Designing a Minibinder for a Bacterial Nucleotidyltransferase Domain

The target is a polymerase beta nucleotidyltransferase domain-containing protein from Bacteria.

Target sequence: MKISPVSLKPDNTDLQKIAQKYDLRIILLFGSAVSAKLYRQSDIDIAVLAPKSELGLKDYCDLLFDLQKLFPGREVDLALLNRADPLFLKKIMENCELLYGHPRELAQLKIYAFKRYVDHQRYFDLEKKFARGFIKRNLGAG
Starting binder, 66 residues: DEEKEKEKERLIKMIAAKSKRLDRKSNRLARAIEDGDEEAAEDLLFSAENLIEQIEKLIKLLKELQ

Predicted complex (target, then binder):
């Protein structure tokens, strides 16, 4: 069962209040909610960018609580775009929708993510090779 | 003190909920591996890693409040 994109988008005013409260530059929807690989009861994946200072632990947890309130009946997962590793950042950028922020800043972030991914291509290929080897060994064992 | 206890209750509830989801994702990951579904396994691992990071931050704050 698919969920309508309109039902996944909170009121623009609520997002602006959250962004101002935590000084957020970008709020993204990503993952299954964007890719149309929705399962019944799919989680809502949110990523944020806090450009001037890293969120303190309390602010991080408070942000997660505030976001959870915006999607009643759905579980919300929060990812921080600041200091995300290259693979994590690339996966977010591949299937994301801008909920708050300037499209130009998102475009710049996507370019940055691509550059970091290319610089670490060798490492990414190694992780894929390891995962494939693990799967083959487990299938062969039985 | 009342505000602190209310915050602890919220953290405990969220940790419990996310831990249950992590258990379900772990089971789904095992099945994806058995089926040789590398794309599903990669997606589930990515999702589980994000969930683990969230749980760790919530637990860390809970410890600081105690």
């Amino acid at each position: 069962m698919k969920i309508s994109p309109v039902s996944l988008k909170p009121d623009n005013t609520d997002l602006q209040k959250i962004a101002q409260k935590y000084d957020l530059r970008i709020i993204l929807l990503f993952g299954s909610a964007v890719s149309a690989k929705l399962y019944r009861q799919s989680d809502i994946d949110i990523a944020v960018l806090a450009p001037k200072s890293e969120l303190g632990l309390k602010d991080y947890c408070d942000l997660l609580f505030d976001l959870q309130k915006l999607f009643p009946g759905r579980e919300v997962d929060l990812a921080l775009l600041n200091r995300a590793d290259p693979l994590f950042l690339k996966k977010i950028m591949e299937n994301c929708e801008l909920l708050y922020g300037h499209p130009r800043e998102l475009a710049q972030l996507k370019i940055y993510a691509f550059k970091r991914y290319v610089d670490h291509q060798r490492y990414f290929d190694l992780e894929k090779k390891f995962a494939r080897g693990f799967i083959k060994r487990n299938l062969g064992a039985g | 003190d009342e505000e602190k206890e209310k915050e602890k209750e919220r953290l405990i509830k969220m940790i419990a909920a996310k831990s249950k989801r992590l258990d379900r994702k772990s089971n789904r990951l095992a099945r994806a591996i058995e089926d040789g579904d590398e794309e599903a396994a990669e997606d589930l691992l990515f999702s589980a890693e994000n969930l683990i990071e969230q749980i760790e931050k919530l637990i860390k704050l809970l410890k600081e409040l105690q």

Nobody has made or tested any binder described here; the structures are computed, and every effect on binding is a prediction.

Step 1. Problem: True or false: with M14F, in the binder's first helix, the design is no longer predicted to bind the target as well as the best design so far. Solution: True, it is predicted to bind less well, so Met14 stays. Both side chains pack on the target's Leu64 and Phe65, so the direct contacts look alike. The differences lie elsewhere: the binder's Arg21 loses a salt bridge with the target's Glu75, and the binder's Leu58 loses its packing on Cys61. The bulkier, stiffer ring may disturb its neighbors, though that is an inference.

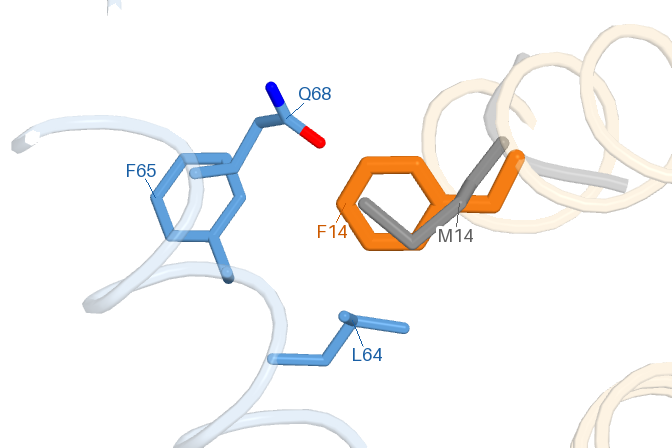
M14F beside the target's Leu64, Phe65 and Gln68, with the old side chain in gray, the new one in orange and the target's residues in blue. In every panel, a dashed line is a polar contact in that particular model; only those that persist from model to model count as bonds in the text.

Step 2. Problem: Does L61Y, near the end of the binder's second helix, improve predicted binding to the target? Solution: Yes, the model expects better binding, and Tyr61 is carried forward. Leu61 packs on the target's Leu57, Lys58 and Cys61, and Tyr61 packs on the same three residues. The gain therefore comes without a new partner. A likely reason is that the larger aromatic side chain covers more of this mostly nonpolar patch than leucine can.

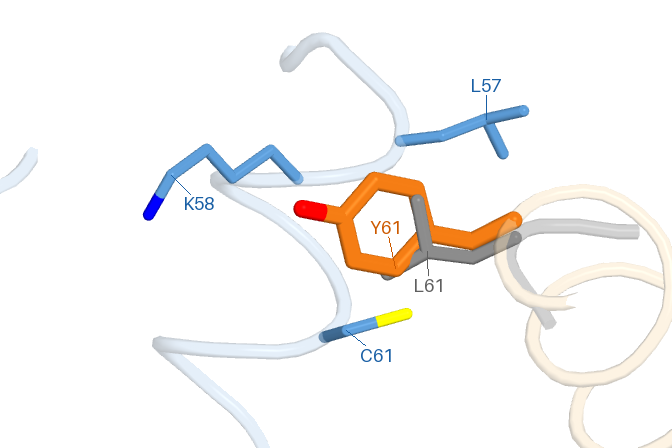
L61Y beside the target's Leu57, Lys58 and Cys61.

Step 3. Problem: Quick sanity check on K25R + N50K + L51K + Y61D, one replacement in the first helix and three in the second: predicted gain, loss or wash? Solution: Loss, and a large one in the predictions; none of the four is kept. Before the change, the binder's Lys25 forms a salt bridge with the target's Asp43, Asn50 packs on Phe88, Leu51 lies only at the edge of Asp77, and Tyr61 covers Leu57, Lys58 and Cys61. The model cannot place the new version with confidence, so its contacts can't be read. Asp61 probably hurts, since it sets a charge against Leu57 and Cys61, but the four replacements aren't separated.

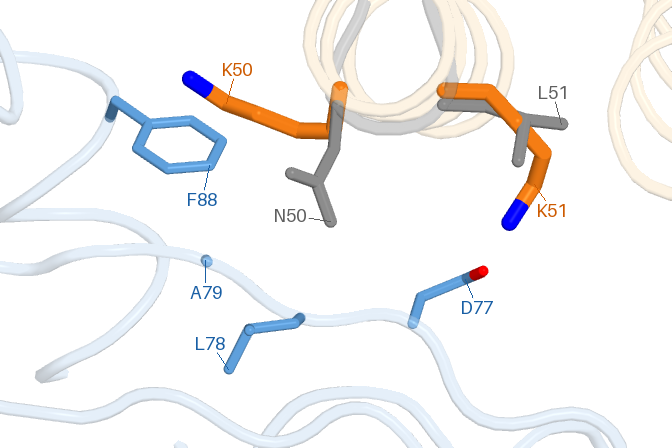
N50K and L51K laid onto the earlier design's pose, near the target's Asp77, Leu78, Ala79 and Phe88.

Step 4. Problem: Weaker or stronger: the predicted binder with A17M + K20R + R21K + Q54E, three replacements in the first helix and one in the second? Solution: Much weaker by prediction, so the best design so far is unchanged. Positions 17 and 20 have little to do with the target before or after. Lys21 keeps Arg21's salt bridges with the target's Asp43 and Asp77 but loses its packing. At position 54, glutamine hydrogen-bonds to Asp77, while glutamate brings a second negative charge close to it. That repulsion is a plausible cause, although the step doesn't isolate it.

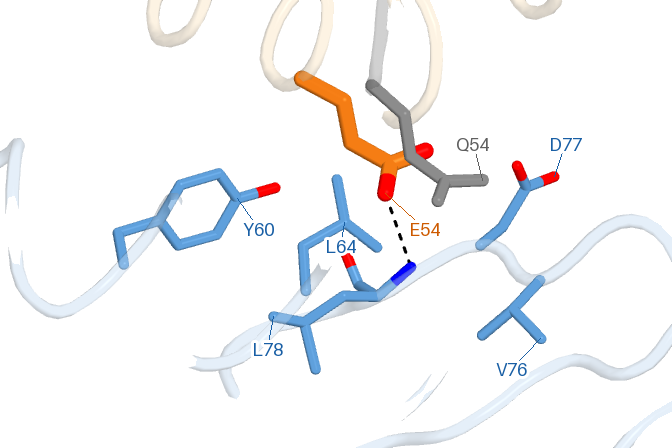
Q54E beside the target's Leu64, Asp77 and Leu78.

Step 5. Problem: Real talk, is K18W + R21W + D43W + Y61F, two replacements in each helix, bad news for predicted binding? Solution: Yes, predicted binding suffers badly, and all four are dropped. The binder's Lys18 and Arg21 form salt bridges with the target's acidic residues, Lys18 with Asp77 and Arg21 with Asp43 and Asp77. The binder's own Asp43 pairs with the target's Lys91. Three tryptophans remove all of those charges at once, which likely explains much of the damage. The new complex has no reliable predicted placement, so the share owed to each replacement, Y61F included, is unknown.

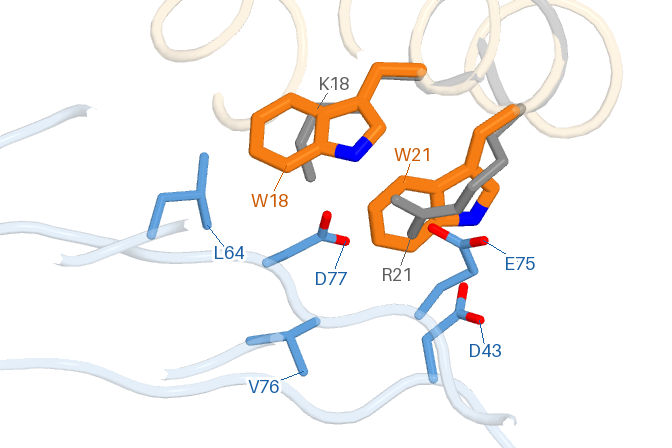
K18W and R21W laid onto the earlier design's pose, near the target's Asp43, Glu75 and Asp77.

Step 6. Problem: True or false: with L11I + F46Q + Y61F, one replacement in the first helix and two in the second, the design is no longer predicted to bind as well as the best design so far. Solution: True, it is predicted to bind far less well, and the earlier residues stay. Leu11 packs on the target's Cys61 and Phe65, Phe46 on Phe30, Phe88 and Lys91, and Tyr61 on Leu57, Lys58 and Cys61. All three positions are in use, but the model is unsure where the changed binder sits. The contacts can't say which replacement does the harm, or whether it takes all three.

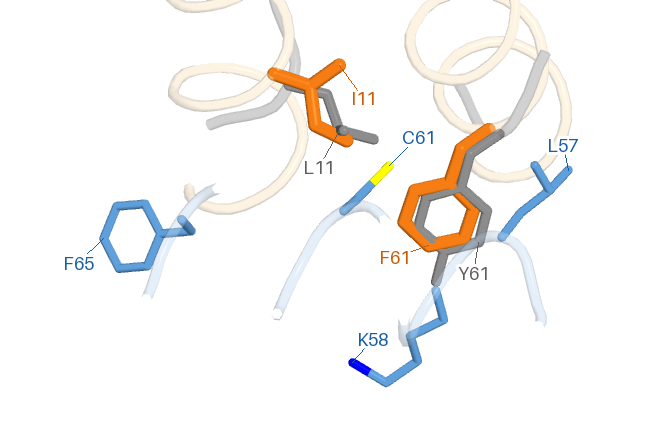
L11I and Y61F beside the target's Leu57, Lys58, Cys61 and Phe65.

Step 7. Problem: Does Q54M, in the second helix, improve predicted binding to the target? Solution: No, it makes predicted binding worse, and Gln54 stays. Glutamine packs on the target's Asp77 and Leu78 and hydrogen-bonds to both, reaching the backbone of Leu78. Methionine still packs on those two residues and adds Leu64, but it can't make the hydrogen bonds. Here the lost polar contacts probably outweigh the extra nonpolar one.

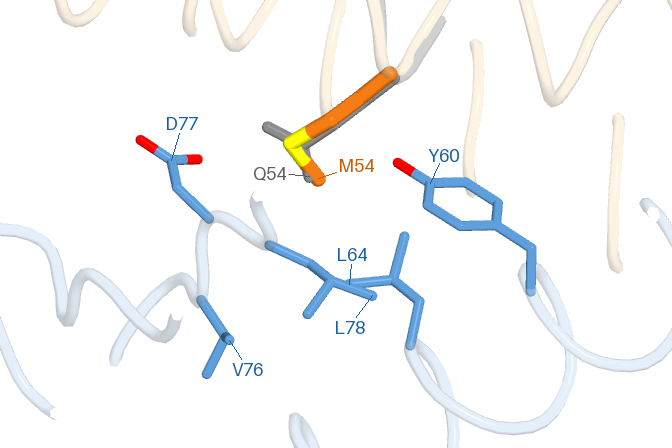
Q54M beside the target's Leu64, Asp77 and Leu78.

Step 8. Problem: Quick sanity check on R10H + F46L + L51F + Q54D, one replacement in the first helix and three in the second: predicted gain, loss or wash? Solution: Loss, again a large one by prediction, and nothing is carried forward. In the best design so far, Arg10 forms a salt bridge with the target's Asp62 and packs on Phe65, Phe46 packs around Phe88, and Gln54 hydrogen-bonds to Asp77. The altered design has no trustworthy modelled pose. Asp54 would put a negative charge near the target's Asp77, a likely problem, but three other replacements change alongside it.

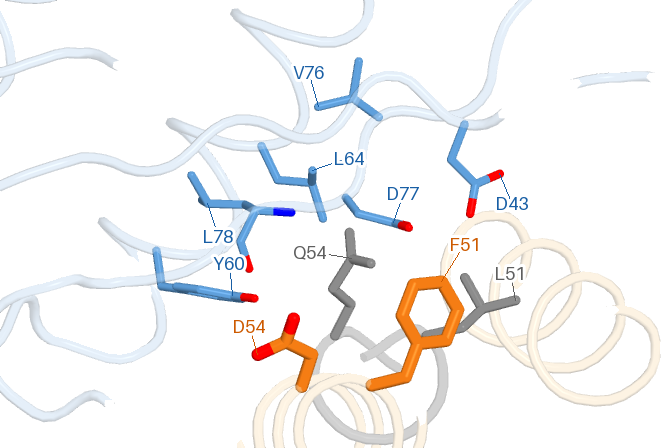
L51F and Q54D near the target's Leu64, Asp77 and Leu78.

Step 9. Problem: Weaker or stronger: the predicted binder with M14F + F46H + K60E, one replacement in the first helix and two in the second? Solution: Far weaker in the predictions, so the best design so far stands. Phe14 packs on the target's Leu64 and Phe65 and adds Gln68. His46 keeps Phe88 and picks up Leu87 but gives up Phe30 and Lys91. Glu60 still packs on Leu57, as Lys60 does. Asn50 even gains contacts with Leu78 and Ala79. These changes don't account for so large a drop. M14F alone is predicted to be harmful in the starting design, so it may contribute.

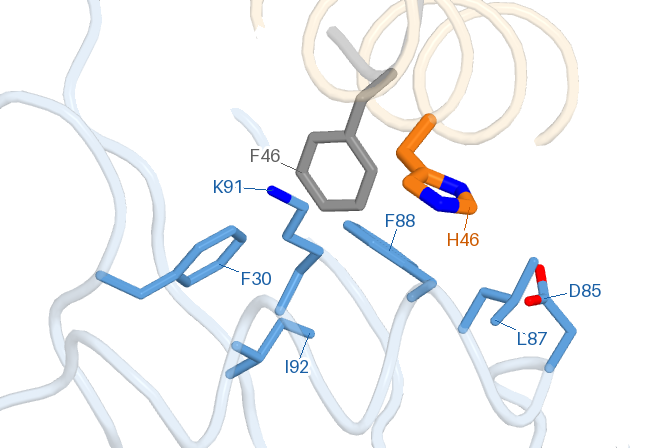
F46H beside the target's Phe30, Leu87, Phe88 and Lys91.

Step 10. Problem: Real talk, is R10Y + F46M + Q54S + L58R, one replacement in the first helix and three in the second, bad news for predicted binding? Solution: Yes, predicted binding falls sharply, and the set is rejected. Before, Arg10 pairs with the target's Asp62, Phe46 packs on Phe88 and its neighbors, Gln54 holds Asp77 and Leu78, and the binder's Leu58 packs on Cys61 and Leu64. Afterwards the binder is modelled in a different pose, and none of the four new side chains has a steady target contact. Arg58 puts a charge where leucine met a nonpolar surface, a plausible cause that this combination can't confirm.

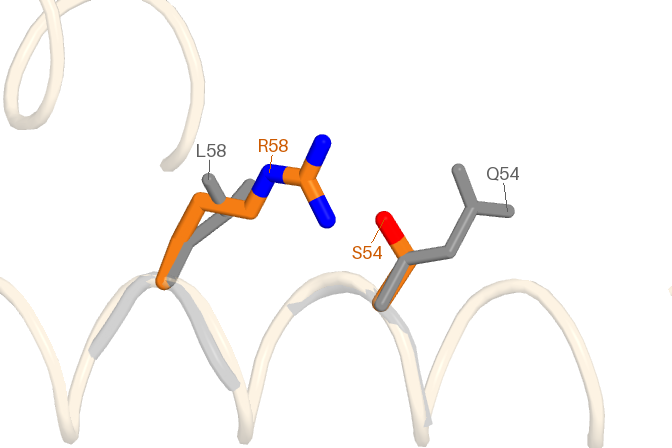
Q54S and L58R in the new pose with the old binder laid over it, where no target residue is close enough to be drawn.

Step 11. Problem: True or false: with Y61K, in the second helix, the design is no longer predicted to bind as well as the best design so far. Solution: True, the model expects it to bind far less well, so Tyr61 remains. This is a single replacement, so the predicted loss belongs to it. Tyr61 packs on the target's Leu57, Lys58 and Cys61; with Lys61, the model no longer gives a dependable pose. A charged side chain is probably a poor match for Leu57 and Cys61, and a positive one gains nothing from the nearby Lys58.

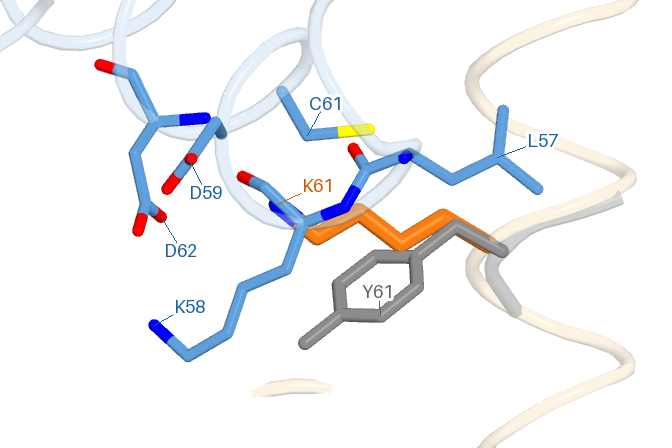
Y61K laid onto the earlier design's pose, near the target's Leu57, Lys58 and Cys61.

Step 12. Problem: Does F46Y, in the second helix, improve predicted binding to the target? Solution: No, it's roughly neutral in the predictions, and Phe46 is kept. Phenylalanine packs on the target's Phe30, Phe88 and Lys91. Tyrosine holds on to Phe88 and gains Leu87 but drops the other two. Keeping an aromatic ring against Phe88 may be why the exchange costs so little.

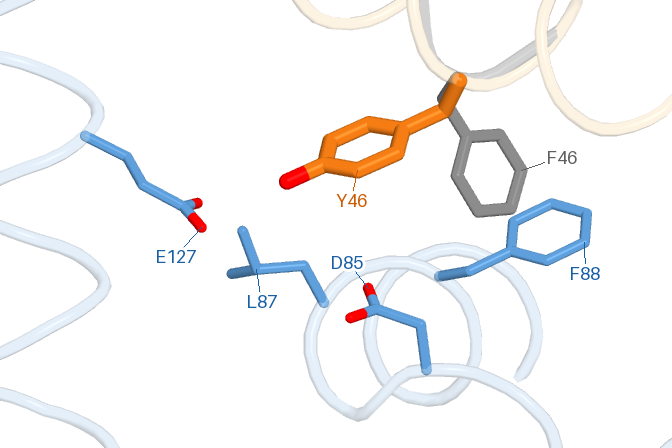
F46Y with the old binder laid onto the new pose, near the target's Leu87 and Phe88.

Step 13. Problem: Quick sanity check on R21L + F46H + L51F + E64H, one replacement in the first helix and three in the second: predicted gain, loss or wash? Solution: Loss, and predicted to be severe; the best design so far doesn't change. Arg21 forms salt bridges with the target's Asp43 and Asp77, which an uncharged leucine cannot do. That is the clearest likely cost. Phe46 also leaves its place by Phe88, while Leu51 and Glu64 make only marginal contact to begin with. The model has no firm placement for the result, so the blame can't be divided.

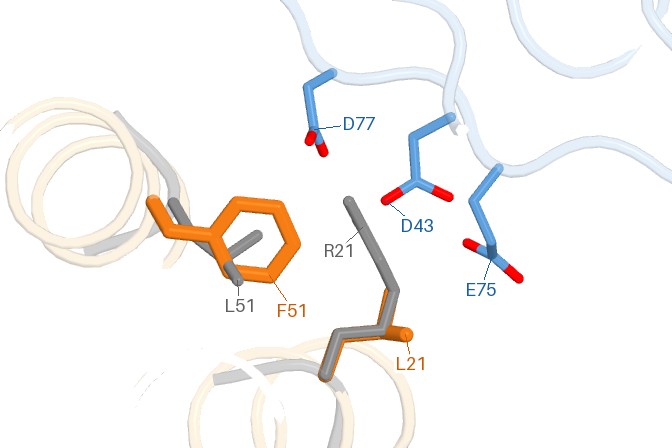
R21L and L51F laid onto the earlier design's pose, near the target's Asp43, Glu75 and Asp77.

Step 14. Problem: Weaker or stronger: the predicted binder with R21K + L45Y + Q54M + K60L, one replacement in the first helix and three in the second? Solution: Stronger by prediction, and all four are carried forward. Lys21 keeps the salt bridges with the target's Asp43 and Asp77. Met54 packs on Leu64, Asp77 and Leu78, and Leu60 stays on Leu57, a better match in polarity than lysine. Tyr45 has no steady target contact. Elsewhere, Asn50 gains a hydrogen bond to the backbone of Leu78 and packs on Ala79, while Lys25 loses its salt bridge with Asp43. Q54M alone is predicted to hurt, so the gain must depend on the other replacements or on the combination.

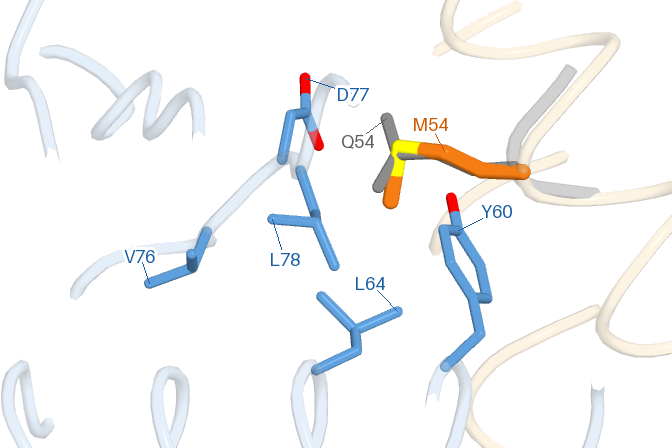
Q54M, one of the four replacements, beside the target's Leu64, Asp77 and Leu78.

Step 15. Problem: Real talk, is N50W, in the second helix, bad news for predicted binding? Solution: Yes, predicted binding suffers greatly, and Asn50 stays. Trp50 touches more of the target than asparagine does, packing on Phe30, Asp45, Asp77, Leu78, Ala79 and Phe88. However, the hydrogen bond to the backbone of Leu78 is gone, the binder's Phe46 loses Phe88 and Lys91, and its Leu58 loses Cys61. The large side chain probably crowds out its neighbors, so more contact here doesn't mean better predicted binding.

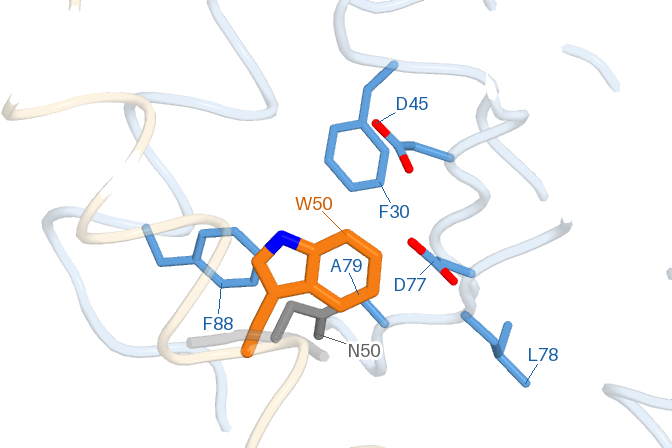
N50W beside the target's Phe30, Leu78, Ala79 and Phe88.

Step 16. Problem: True or false: with E7L + R10W + K18L + K57L, three replacements in the first helix and one in the second, the design is no longer predicted to bind as well as the best design so far. Solution: True, predicted binding is far weaker, and none of these is kept. Glu7 sits near the target's Asp62, a like charge, and Arg10 packs on Phe65 but lies near the target's Lys69. Lys18 forms salt bridges with Glu75 and Asp77, and the binder's Lys57 packs on Leu57 and Tyr60. Losing Lys18's positive charge is the likeliest cost, but the modelled pose is too uncertain to show it.

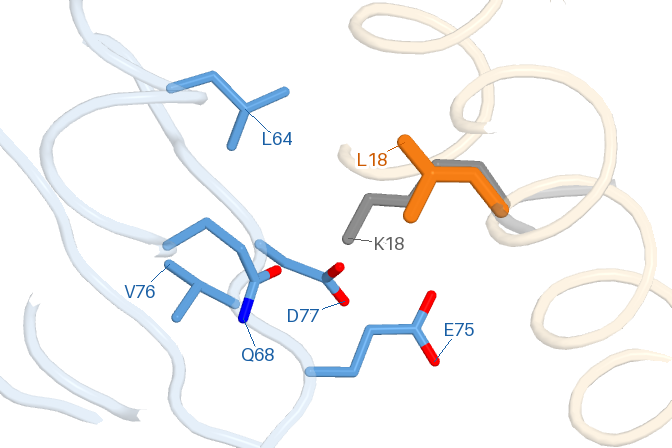
K18L laid onto the earlier design's pose, near the target's Leu64, Glu75 and Asp77.

Step 17. Problem: Does E7M + L44N + K57I, one replacement in the first helix and two in the second, improve predicted binding to the target? Solution: Yes, predicted binding improves, and all three are carried forward. Glu7 has a like charge near the target's Asp62; Met7 removes it and packs on Phe65 instead, a plausible source of the gain. Ile57 keeps Tyr60 but loses the target's Leu57, and position 44 has no steady contact either way. The binder's Glu53 also gains a salt bridge with Arg83. The three replacements come together, so none can claim the credit.

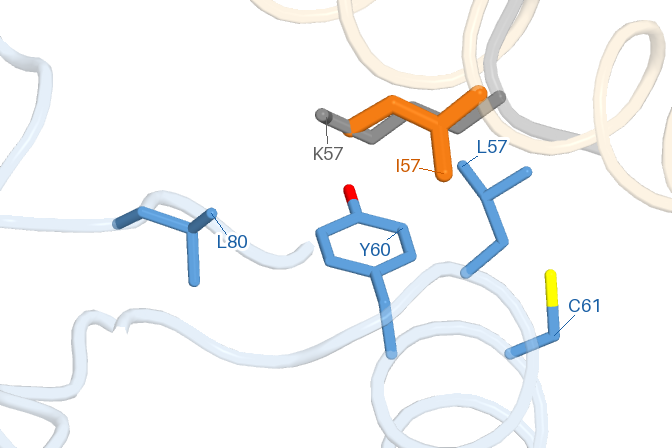
K57I beside the target's Leu57 and Tyr60.

Step 18. Problem: Quick sanity check on M14F + F46N + A48V, one replacement in the first helix and two in the second: predicted gain, loss or wash? Solution: Wash, as far as the predictions can tell, so the best design so far stays as it is. Phe14 packs on the target's Leu64 and Phe65 and adds Gln68. Asn46 keeps Phe88 but gives up Leu87 and Lys91, and position 48 has no steady contact. Arg24 also loses its salt bridge with Glu75. Small gains and losses may cancel, but the contacts don't settle it.

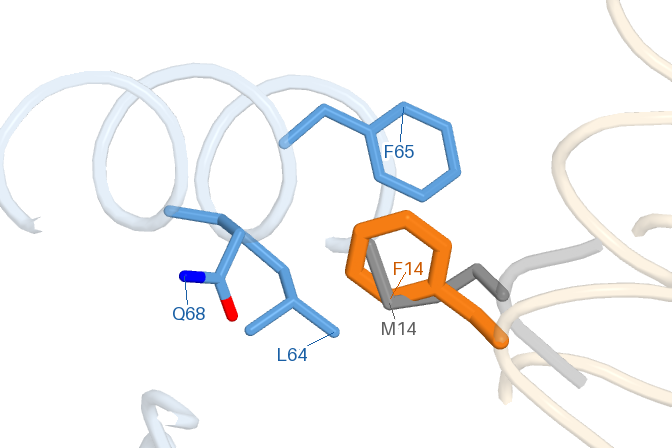
M14F beside the target's Leu64, Phe65 and Gln68.

Step 19. Problem: Weaker or stronger: the predicted binder with R10Y + K18R + K21E, all in the first helix? Solution: Much weaker by prediction, and all three are dropped. Tyr10 still packs on the target's Phe65. Arg18 keeps a salt bridge with Asp77 and gains one with Asp43, but loses the one with Glu75 and the hydrogen bond to the backbone of Val76. Glu21 replaces a positive charge that paired with Asp43 and Asp77 with a negative one near Asp43. That reversal is the likeliest cause, though not an isolated one. Leu11 and Met14 also lose their packing on Phe65.

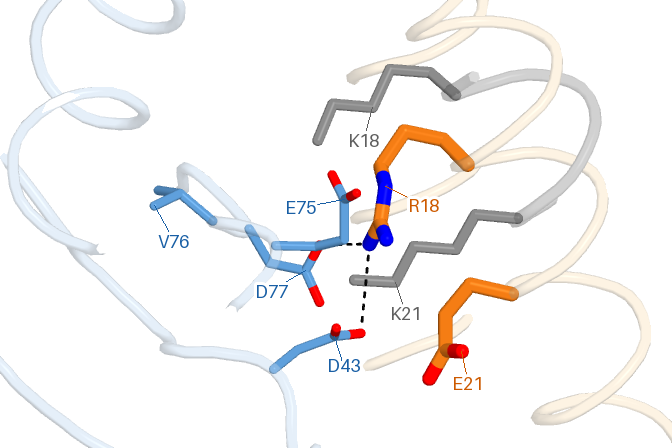
K18R and K21E beside the target's Asp43, Glu75, Val76 and Asp77.

The best design overall is the one from step 17. It is predicted to bind far better than the starting binder, and it carries E7M + R21K + L44N + L45Y + Q54M + K57I + K60L + L61Y.

Final binder: DEEKEKMKERLIKMIAAKSKKLDRKSNRLARAIEDGDEEAAEDNYFSAENLIEMIEILILYLKELQ

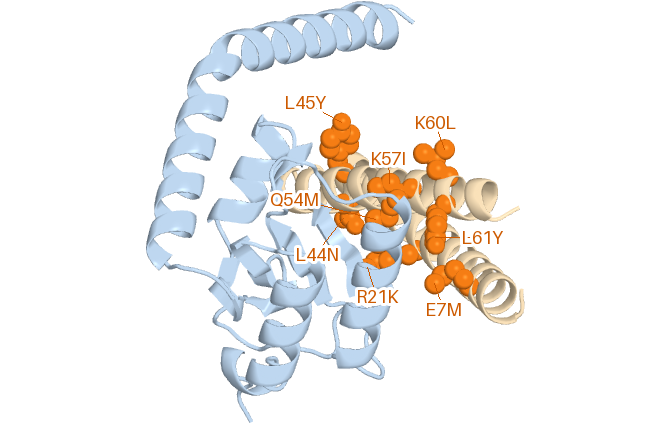
The whole final complex, with the target in pale blue, the binder in pale orange and the side chains that differ from the start as orange spheres.

What does this target want from a binder? On the first helix, the predictions favor positive charges at positions 18, 21 and 24, facing the target's Asp43, Glu75 and Asp77. Position 21 works as arginine or lysine, while every set that makes it uncharged or negative is predicted to fail badly. Nearby, nonpolar side chains at 7, 11 and 14 suit Leu64, Phe65 and Cys61. Methionine is the safer choice at 14, since phenylalanine is predicted to hurt alone but comes out even in one later combination.

On the second helix, acids at 38, 42, 43 and 53 pair with the target's Arg132, Lys91 and Arg83. Position 61 favors tyrosine over leucine, and lysine there is predicted to be very harmful. Nonpolar side chains at 57 and 60 belong to winning sets, though neither is tested alone. Position 46 accepts phenylalanine or tyrosine beside Phe88, and its need for an aromatic ring remains unproven. Position 50 favors a small polar asparagine over a bulky tryptophan. Position 54 depends on its surroundings: methionine is predicted to hurt alone yet sits in the best design, while acids near Asp77 appear only in failing sets.

Above all, the predictions advise against negative charge near the target's acidic patch, charge against Leu57 and Cys61, and bulk that pushes good neighbors aside.